# Nanobody replacements against a Bradyrhizobium TerB-C domain-containing protein

The target is a TerB-C domain-containing protein from an unclassified Bradyrhizobium.

Target sequence, possibly one domain of the protein: MLTWEGLDRPYTELVQLLEQRGSMPRSEFDRHARDIGLLPDGAIERINDWSFDRFDDALIEDGDVVVLAPHLRGRLSEMKDKAA

Starting nanobody, numbered sequentially along the chain: QVQLVESGGGLVQPGGSLRLSCAASRSLSSFIGIGWYRQAPGKERESVASHRSGRPIKYADSVKGRFTISRDNAKNTVYLQMNSLKPEDTAVYYCTTVDRRTYRPSWGQGTQVTVSS

This is the structural model for those sequences.
């Protein structure tokens, strides 16, 4: 459903889920990624590559808990509004 | 975690130059990204210069041709050479890094740059 400049499904769906949650355990993120046919590490890398090109920063902070970068939330919302 | 200490700011006349330094407490090779952003009072922060490992250096259009990011790996130090300074360059300048393993950002306390007659 969601397509943004330079990022298509299913990656946009992962970003939106993480945006809604703010953060989640890495194991939960991995399950969601696999359910939509993605390798979790590859998805993080692809989304962060896109975010570096778009925002000059990484969108997903990785660790035992996966976090949507709080300082990019406003920019992500603005970008999505323009794409609507 | 990582400590970043910016220095080299100050008061300078329009057309002048400054060189900012950013000393990192870890090897620069431990970062996938380095850069500088700035924030003027009442404004959103903006990226000034950034370099992600394996990609071209990016500059904001407003500083392209006037500012140059560089580094000294032996000293764990990142630089921003700022030439032809304008009043609109007045801001607090922050060095930024992005951890290679976690993608987590770090930034220092900032250094004030004021461009005024």
């Amino acid at each position: 459903m969601l397509t943004w400049e330079g990022l298509d499904r299913p990656y946009t769906e992962l970003v939106q889920l993480l945006e809604q949650r703010g953060s989640m355990p890495r194991s939960e993120f991995d399950r969601h990624a696999r359910d939509i046919g993605l390798l979790p590490d590859g998805a993080i890398e692809r989304i962060n590559d896109w975010s570096f090109d778009r925002f000059d920063d990484a969108l997903i902070e990785d660790g035992d808990v996966v976090v949507l970068a709080p300082h990019l939330r406003g920019r992500l919302s603005e970008m999505k509004d323009k794409a609507a | 975690q990582v400590q970043l200490v910016e220095s080299g700011g100050g008061l300078v006349q329009p057309g002048g130059s400054l060189r900012l330094s950013c000393a990192a407490s870890r090897s620069l090779s431990s970062f996938i990204g380095i850069g500088w952003y700035r924030q003027a009072p009442g404004k959103e922060r903006e990226s000034v210069a950034s370099h992600r490992s394996g990609r071209p250096i990016k500059y904001a259009d407003s500083v392209k041709g006037r500012f140059t990011i560089s580094r000294d790996n032996a000293k764990n130090t990142v630089y921003l050479q700022m030439n032809s300074l304008k009043p609109e360059d007045t801001a607090v300048y922050y060095c930024t890094t992005v951890d290679r393993r976690t993608y987590r950002p770090s930034w220092g306390q900032g250094t004030q740059v004021t461009v005024s007659s």

All structures here, and all verdicts on whether a change helps, harms or preserves binding, are computed rather than measured.

## The CDR2 and CDR3 contacts

Problem: The nanobody's Arg52 forms a salt bridge with target Asp49 and rests against target Phe52, while its Tyr103 lies against target Ile44, Asn48 and Ala58. What do R52S and Y103V do together?

Solution: They are predicted to diminish binding greatly, so the starting design remains the current lead. The variant cannot be placed reliably on the target. Both new side chains are probably too short to reach the old partners, though their effects cannot be separated.

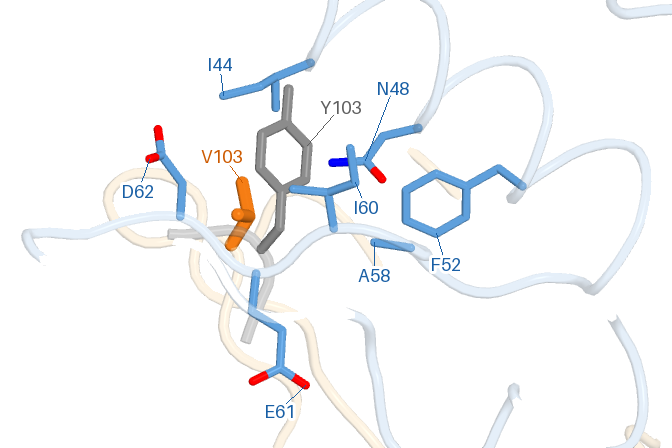
Y103V is overlaid on the earlier pose, with the old side chain gray, the new one orange and target residues, including Ile44, Asn48 and Ala58, blue. Dashes in these pictures mark polar contacts in a single prediction; the description keeps to bonds found in a majority of the models.

Problem: Binder Lys58 hydrogen-bonds to the backbone of target Asp53 and pairs with target Asp56, and binder Pro105 touches target Glu61. How does K58Y with P105L fare?

Solution: It ranks far worse than the current lead, with no dependable model of the complex. Tyrosine gives up a positive charge and leucine relaxes proline's backbone constraint, and either could be responsible.

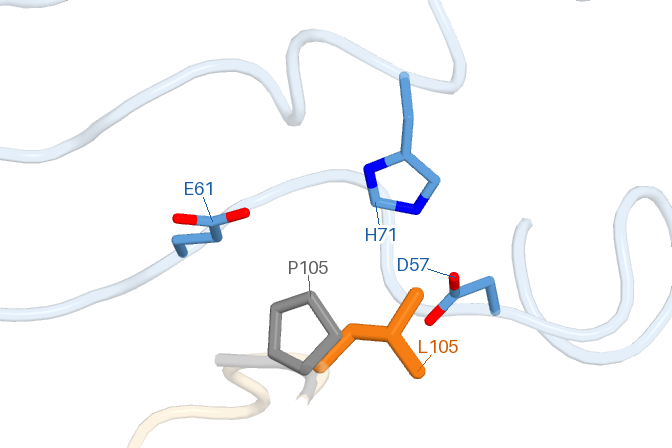
P105L is superimposed on the earlier pose near target Asp57, Glu61 and His71.

Problem: Arg104 in the binder's CDR3 leans on target Glu61. What is the effect of R104N alone?

Solution: The predicted effect is strongly negative, and no clear binding arrangement emerges. Although the arginine makes no modelled salt bridge, a long, positive side chain probably suits the glutamate better than a short, neutral amide.

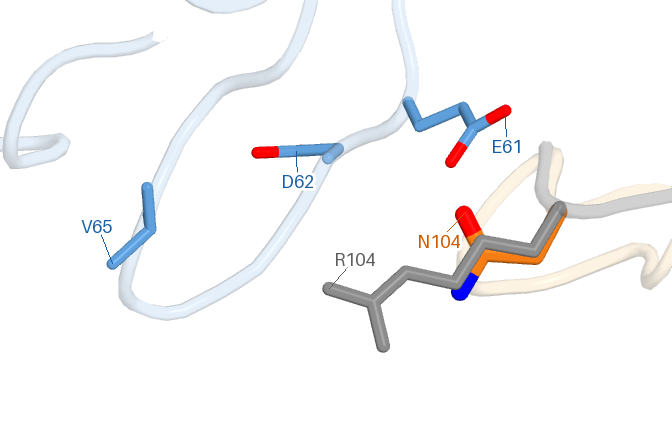
R104N is laid over the earlier pose beside target Glu61, Asp62 and Val65.

Problem: Binder Arg52 touches both Asp49 and Phe52 of the target. What happens when R52F puts an aromatic ring in its place?

Solution: The variant comes out far behind in the prediction, and its position on the target is uncertain. A ring could in principle stack on the target's phenylalanine, but it cannot form a salt bridge, which may be the costly loss.

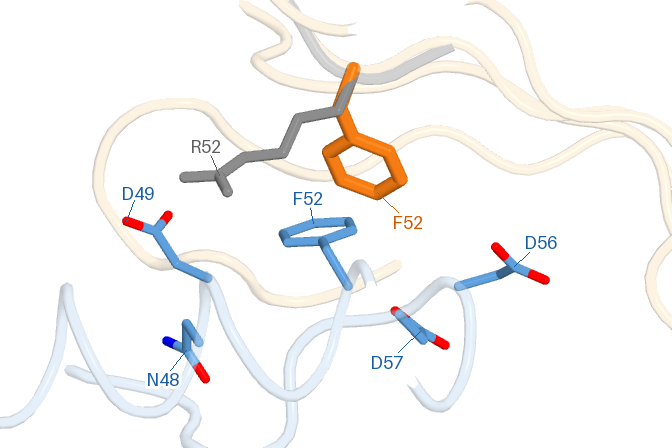
R52F is overlaid on the earlier pose among target Asn48, Asp49, Phe52 and Asp56.

Problem: Binder Val98 shares target Phe52 with binder Arg52, the partner of target Asp49. What follows from combining R52V and V98F?

Solution: The pair is computed to be highly unfavorable. No trustworthy contacts can be read from the model. Valine removes the charge at position 52, and phenylalanine at 98 might crowd the target's ring, but neither replacement is tested alone.

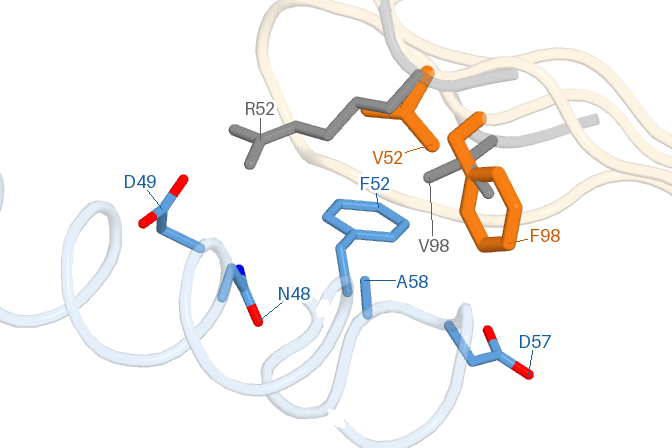
V98F and R52V appear with target Asp49, Phe52 and Ala58.

Problem: Arg55 in the binder's CDR2 forms a salt bridge with target Asp53. How does R55G compare with the current lead?

Solution: It ranks much worse and has no well-defined placement. Glycine removes the whole side chain and may loosen the loop, but the simplest inference is that this acidic surface favors the lost positive charge.

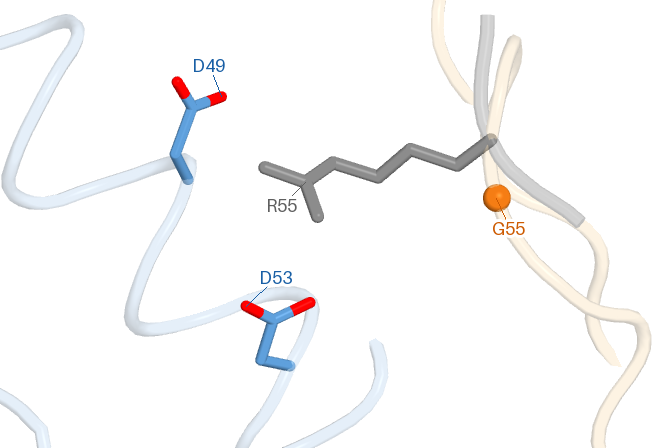
R55G is shown with target Asp49 and Asp53.

Problem: Binder Tyr103 covers target Ile44, Asn48 and Ala58. What does Y103R do at this site?

Solution: It is predicted to diminish binding sharply, leaving the complex unresolved. The target is acidic overall, but these three residues are uncharged and probably accommodate an aromatic ring better than a flexible, charged chain.

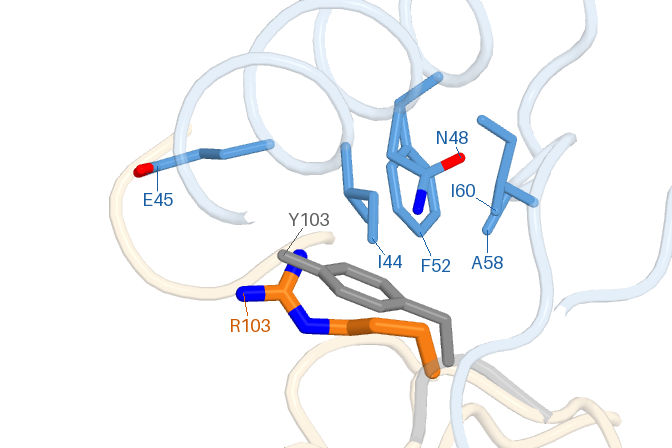
Y103R is set on the earlier pose near target Ile44, Glu45, Asn48 and Ala58.

Problem: R52Q substitutes a neutral amide for the binder arginine that contacts target Asp49 and Phe52. Where does this variant rank?

Solution: It ranks worse than the current lead. Binder Gln52 still touches target Phe52 and hydrogen-bonds to the backbone of target Asp56, while binder Arg55 picks up target Phe52 and the backbone of target Asp49. However, the salt bridge from position 52 is gone, binder Lys58 lets go of target Asp53 and Asp56, and binder Val98 leaves target Phe52. The new contacts apparently do not repay those losses.

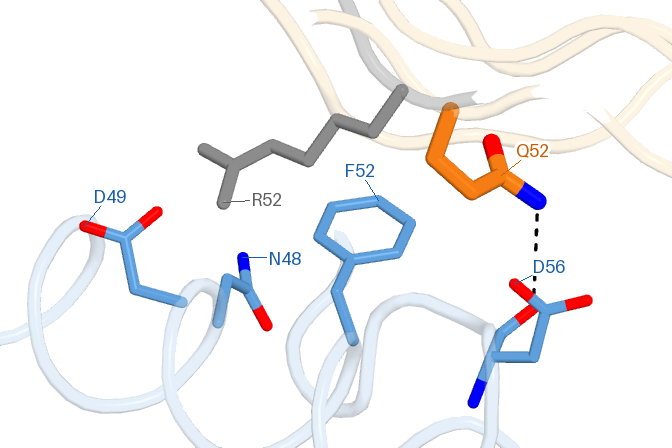
R52Q is drawn with target Asp49, Phe52 and Asp56.

Problem: R55N places a small polar side chain where binder Arg55 pairs with target Asp53. What is the result?

Solution: The predicted effect is heavily negative, and the nanobody finds no convincing position. Since asparagine and glycine both fare badly here, lost charge or reach is a likelier explanation than glycine's flexibility alone.

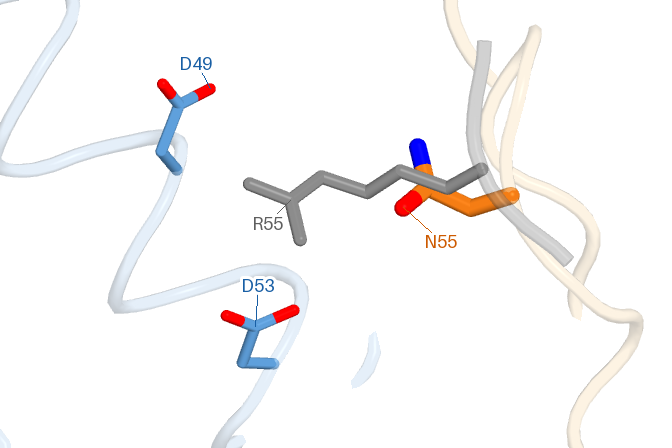
R55N appears beside target Asp49 and Asp53.

Problem: In the binder's CDR3, Tyr103 meets target Ile44, Asn48 and Ala58, and Pro105 meets target Glu61. What comes of Y103W with P105L?

Solution: This variant falls far behind in the prediction, without a reliable docked structure. Tryptophan may be too bulky, or the loop may need its proline. The result therefore says little about tryptophan alone.

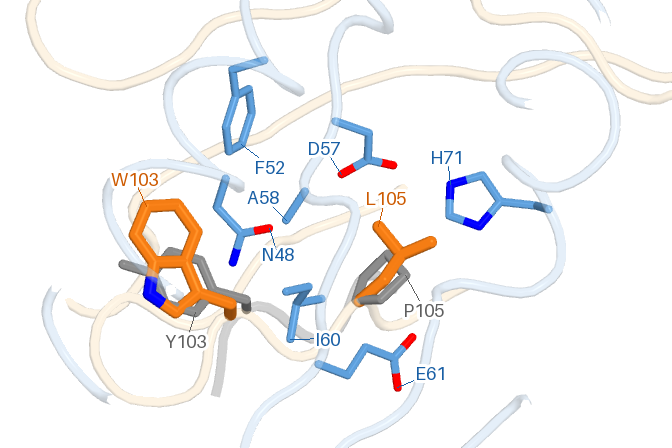
Y103W and P105L are shown with target Asn48, Phe52, Ala58 and Glu61.

Problem: What if Y103L and P105I put branched aliphatic side chains at the same binder positions, facing the target's Ile44 patch and Glu61?

Solution: The combination is computed to be very unfavorable, and its contacts cannot be assigned. Hydrophobic character alone seems insufficient, and the shape of the tyrosine, the proline or both may matter.

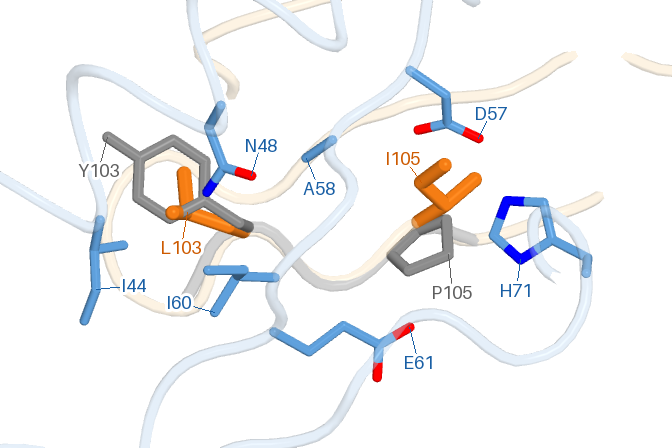
Y103L and P105I are overlaid on the earlier pose near target Ile44, Asn48, Ala58 and Glu61.

Problem: Binder Arg52 and Arg55 pair with target Asp49 and Asp53, respectively. How do R52M and R55H perform together?

Solution: They rank far worse, so the starting design is still the current lead. No credible complex emerges. Methionine is uncharged and histidine mostly so at neutral pH, which probably eliminates both salt bridges.

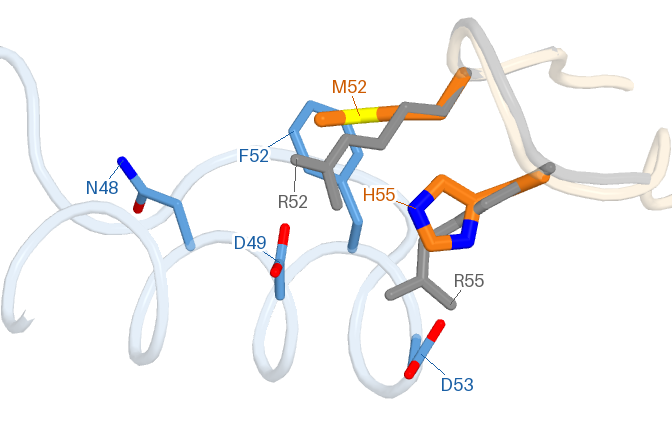
R52M and R55H are placed on the earlier pose beside target Asp49, Phe52 and Asp53.

## CDR1 and the surroundings of target Phe52

Problem: Gly33 in the binder's CDR1 has no consistent contact with the target. What does G33N change?

Solution: It is predicted to boost binding, and the variant becomes the current lead. Binder Asn33 settles against target Phe52. Binder Arg52 adds a hydrogen bond to the backbone of target Asp49 and a salt bridge with target Asp53, which binder Arg55 relinquishes. The gain plausibly comes from filling space beside the ring and engaging Arg52 more fully.

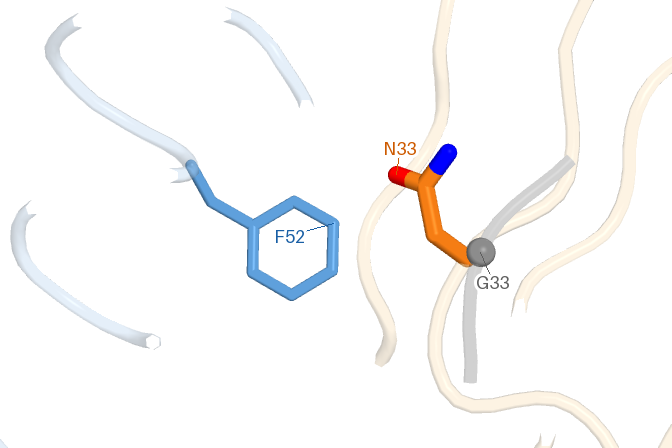
G33N is drawn next to target Phe52.

Problem: Binder Ile32 and Arg52 both touch target Phe52, and the arginine now holds target Asp49 and Asp53. What is the effect of I32F with R52L?

Solution: The variant comes out far behind the current lead in the prediction, with no settled orientation. Leucine cannot reproduce arginine's polar contacts, which could account for the drop. Whether the larger ring at position 32 also hurts is unknown.

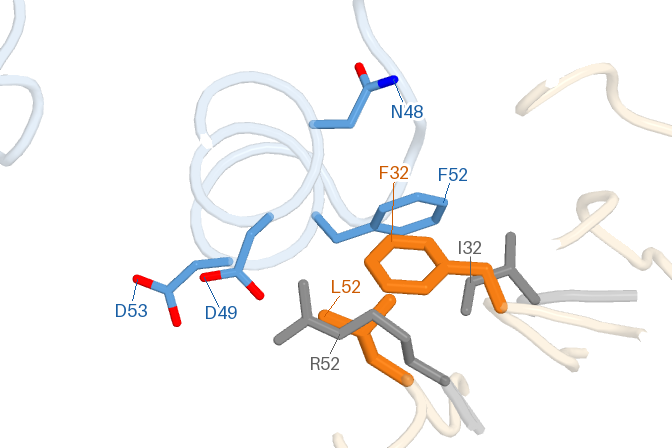
R52L and I32F appear with target Asp49, Phe52 and Asp53.

Problem: In the current lead, binder Tyr103 touches target Phe52 as well as Ile44, Asn48 and Ala58. How does Y103N fare?

Solution: It is computed to be strongly unfavorable, and the binding geometry is left in doubt. Asparagine can form hydrogen bonds, but it probably covers too little of the surface that the ring spans.

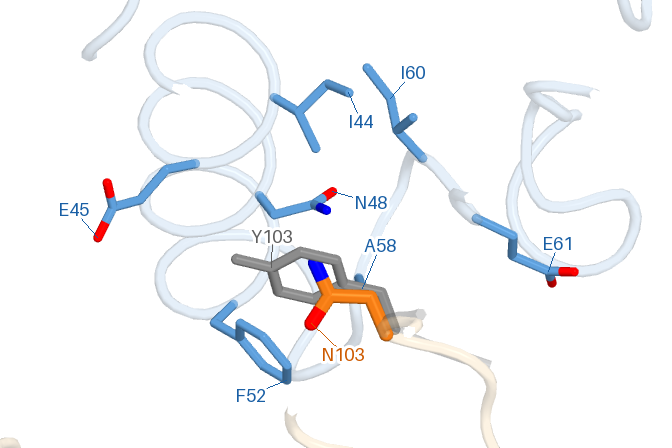
Y103N is superimposed on the earlier pose among target Ile44, Asn48, Phe52 and Ala58.

Problem: Binder Asn33 rests on target Phe52, and Ser50 in CDR2 only grazes target Asp56. What do N33R and S50H do together?

Solution: The predicted effect is positive, and both replacements enter the current lead. Binder Arg33 keeps the contact with target Phe52, hydrogen-bonds to the backbone of target Asp56 and forms a salt bridge with target Asp57. Binder His50 has no lasting partner. Meanwhile, binder Ser47 loses touch with target Asp56, and binder Arg52 loses its bond to the backbone of target Asp49. The contacts point toward the new arginine, but this variant alone cannot assign credit.

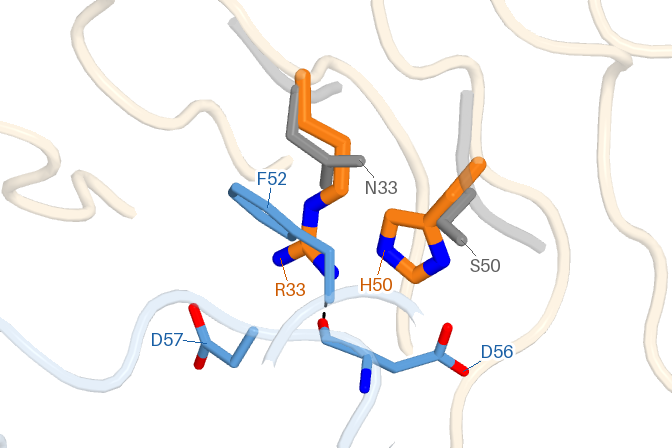
N33R and S50H are shown with target Phe52, Asp56 and Asp57.

## Along the target loop from Asp56 to Asp62

Problem: Thr102 in the binder's CDR3 shares a backbone-to-backbone hydrogen bond with target Asp62. What happens with T102G?

Solution: The variant ranks far worse and cannot be positioned with any certainty. Glycine could make the same bond, so that contact does not explain the result. Threonine's branched side chain may help hold the backbone in a suitable shape.

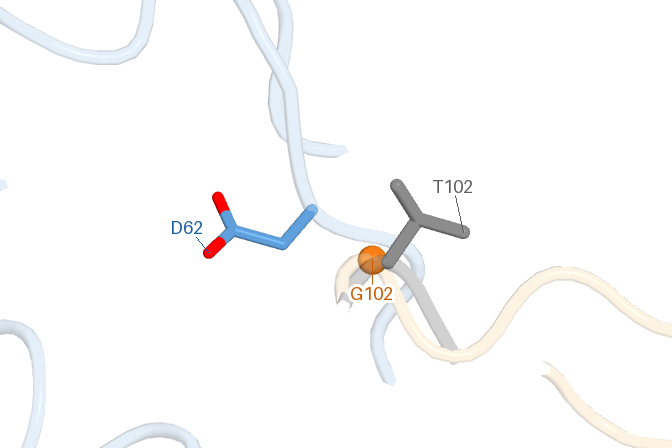
T102G is laid over the earlier pose beside target Asp62.

Problem: Binder Tyr103 still contacts target Ile44, Asn48, Phe52 and Ala58. How does Y103N behave now that the binder carries Arg33 and His50?

Solution: Again it is predicted to diminish binding greatly, with no dependable structure for the complex. The contacts gained in CDR1 apparently cannot compensate for removing the ring from CDR3.

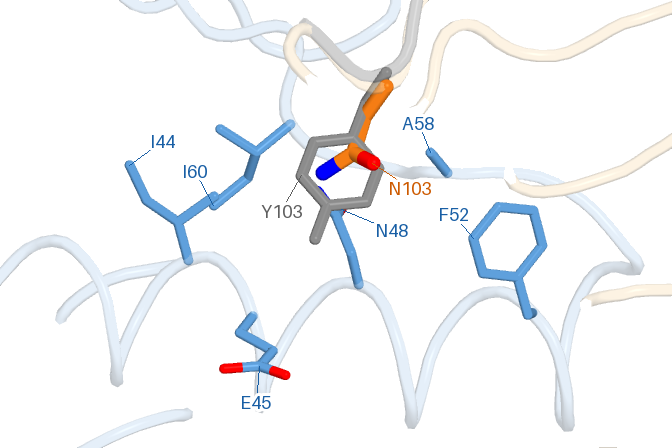
Y103N is overlaid on the earlier pose with target Ile44, Asn48, Phe52 and Ala58.

Problem: Binder His50 makes no stable contact with the target. What is the effect of H50S, which restores the starting residue?

Solution: The variant comes out ahead in the prediction and becomes the current lead. Binder Ser50 hydrogen-bonds to target Asp56, and binder Arg52 regains its bond to the backbone of target Asp49. A small hydroxyl probably fits beside the aspartate better than histidine's ring. Because this variant differs from the earlier Asn33 lead only at position 33, it also isolates arginine as the better residue there.

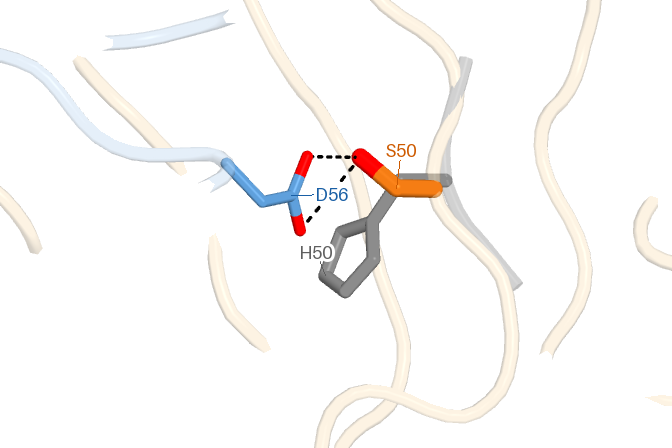
H50S is drawn beside target Asp56.

## The whole interface

The best design overall ranks far better than the start, although its only net replacement is G33R.

Final sequence: QVQLVESGGGLVQPGGSLRLSCAASRSLSSFIRIGWYRQAPGKERESVASHRSGRPIKYADSVKGRFTISRDNAKNTVYLQMNSLKPEDTAVYYCTTVDRRTYRPSWGQGTQVTVSS

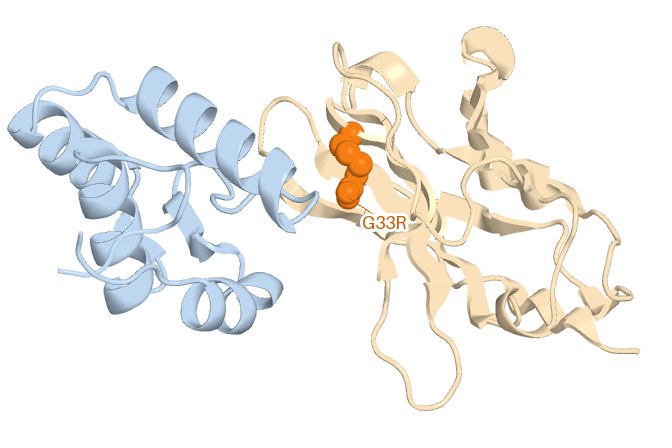
The final complex shows the target in pale blue and the binder in pale orange, with the side chain that differs from the start as orange spheres.

The predictions favor a binder that surrounds target Phe52 and pairs with the aspartates nearby. In the confidently modelled final interface, binder Ile32, Arg33, Arg52, Val98 and Tyr103 all touch that ring, with positions 32 and 98 supplying aliphatic side chains. Arginine appears to suit positions 33 and 52 because it can lie against a ring while reaching a carboxylate. Arg52 pairs with target Asp49 and Asp53, and in this model Arg33 pairs with target Asp56 rather than Asp57. Binder Ser50 and the framework residues Tyr37 and Ser47 also hydrogen-bond to target Asp56, and serine is preferred to histidine at position 50.

In CDR3, the predictions favor tyrosine at 103 over the target's Ile44, Asn48 and Ala58, threonine at 102 along the backbone of target Asp62, and arginine at 104 against target Glu61.

They argue against neutral residues at binder positions 52 and 104, glycine at 102, and small or charged substitutes for Tyr103. Caution also applies to binder Arg55, Lys58 and Pro105, although none is among the final contacts: variants replacing them rank far worse than the start, with Lys58 and Pro105 changed only in double replacements. Positive charge is predicted to help at position 33, where it meets an aspartate, and to hurt at 103, where it displaces a well-placed aromatic ring.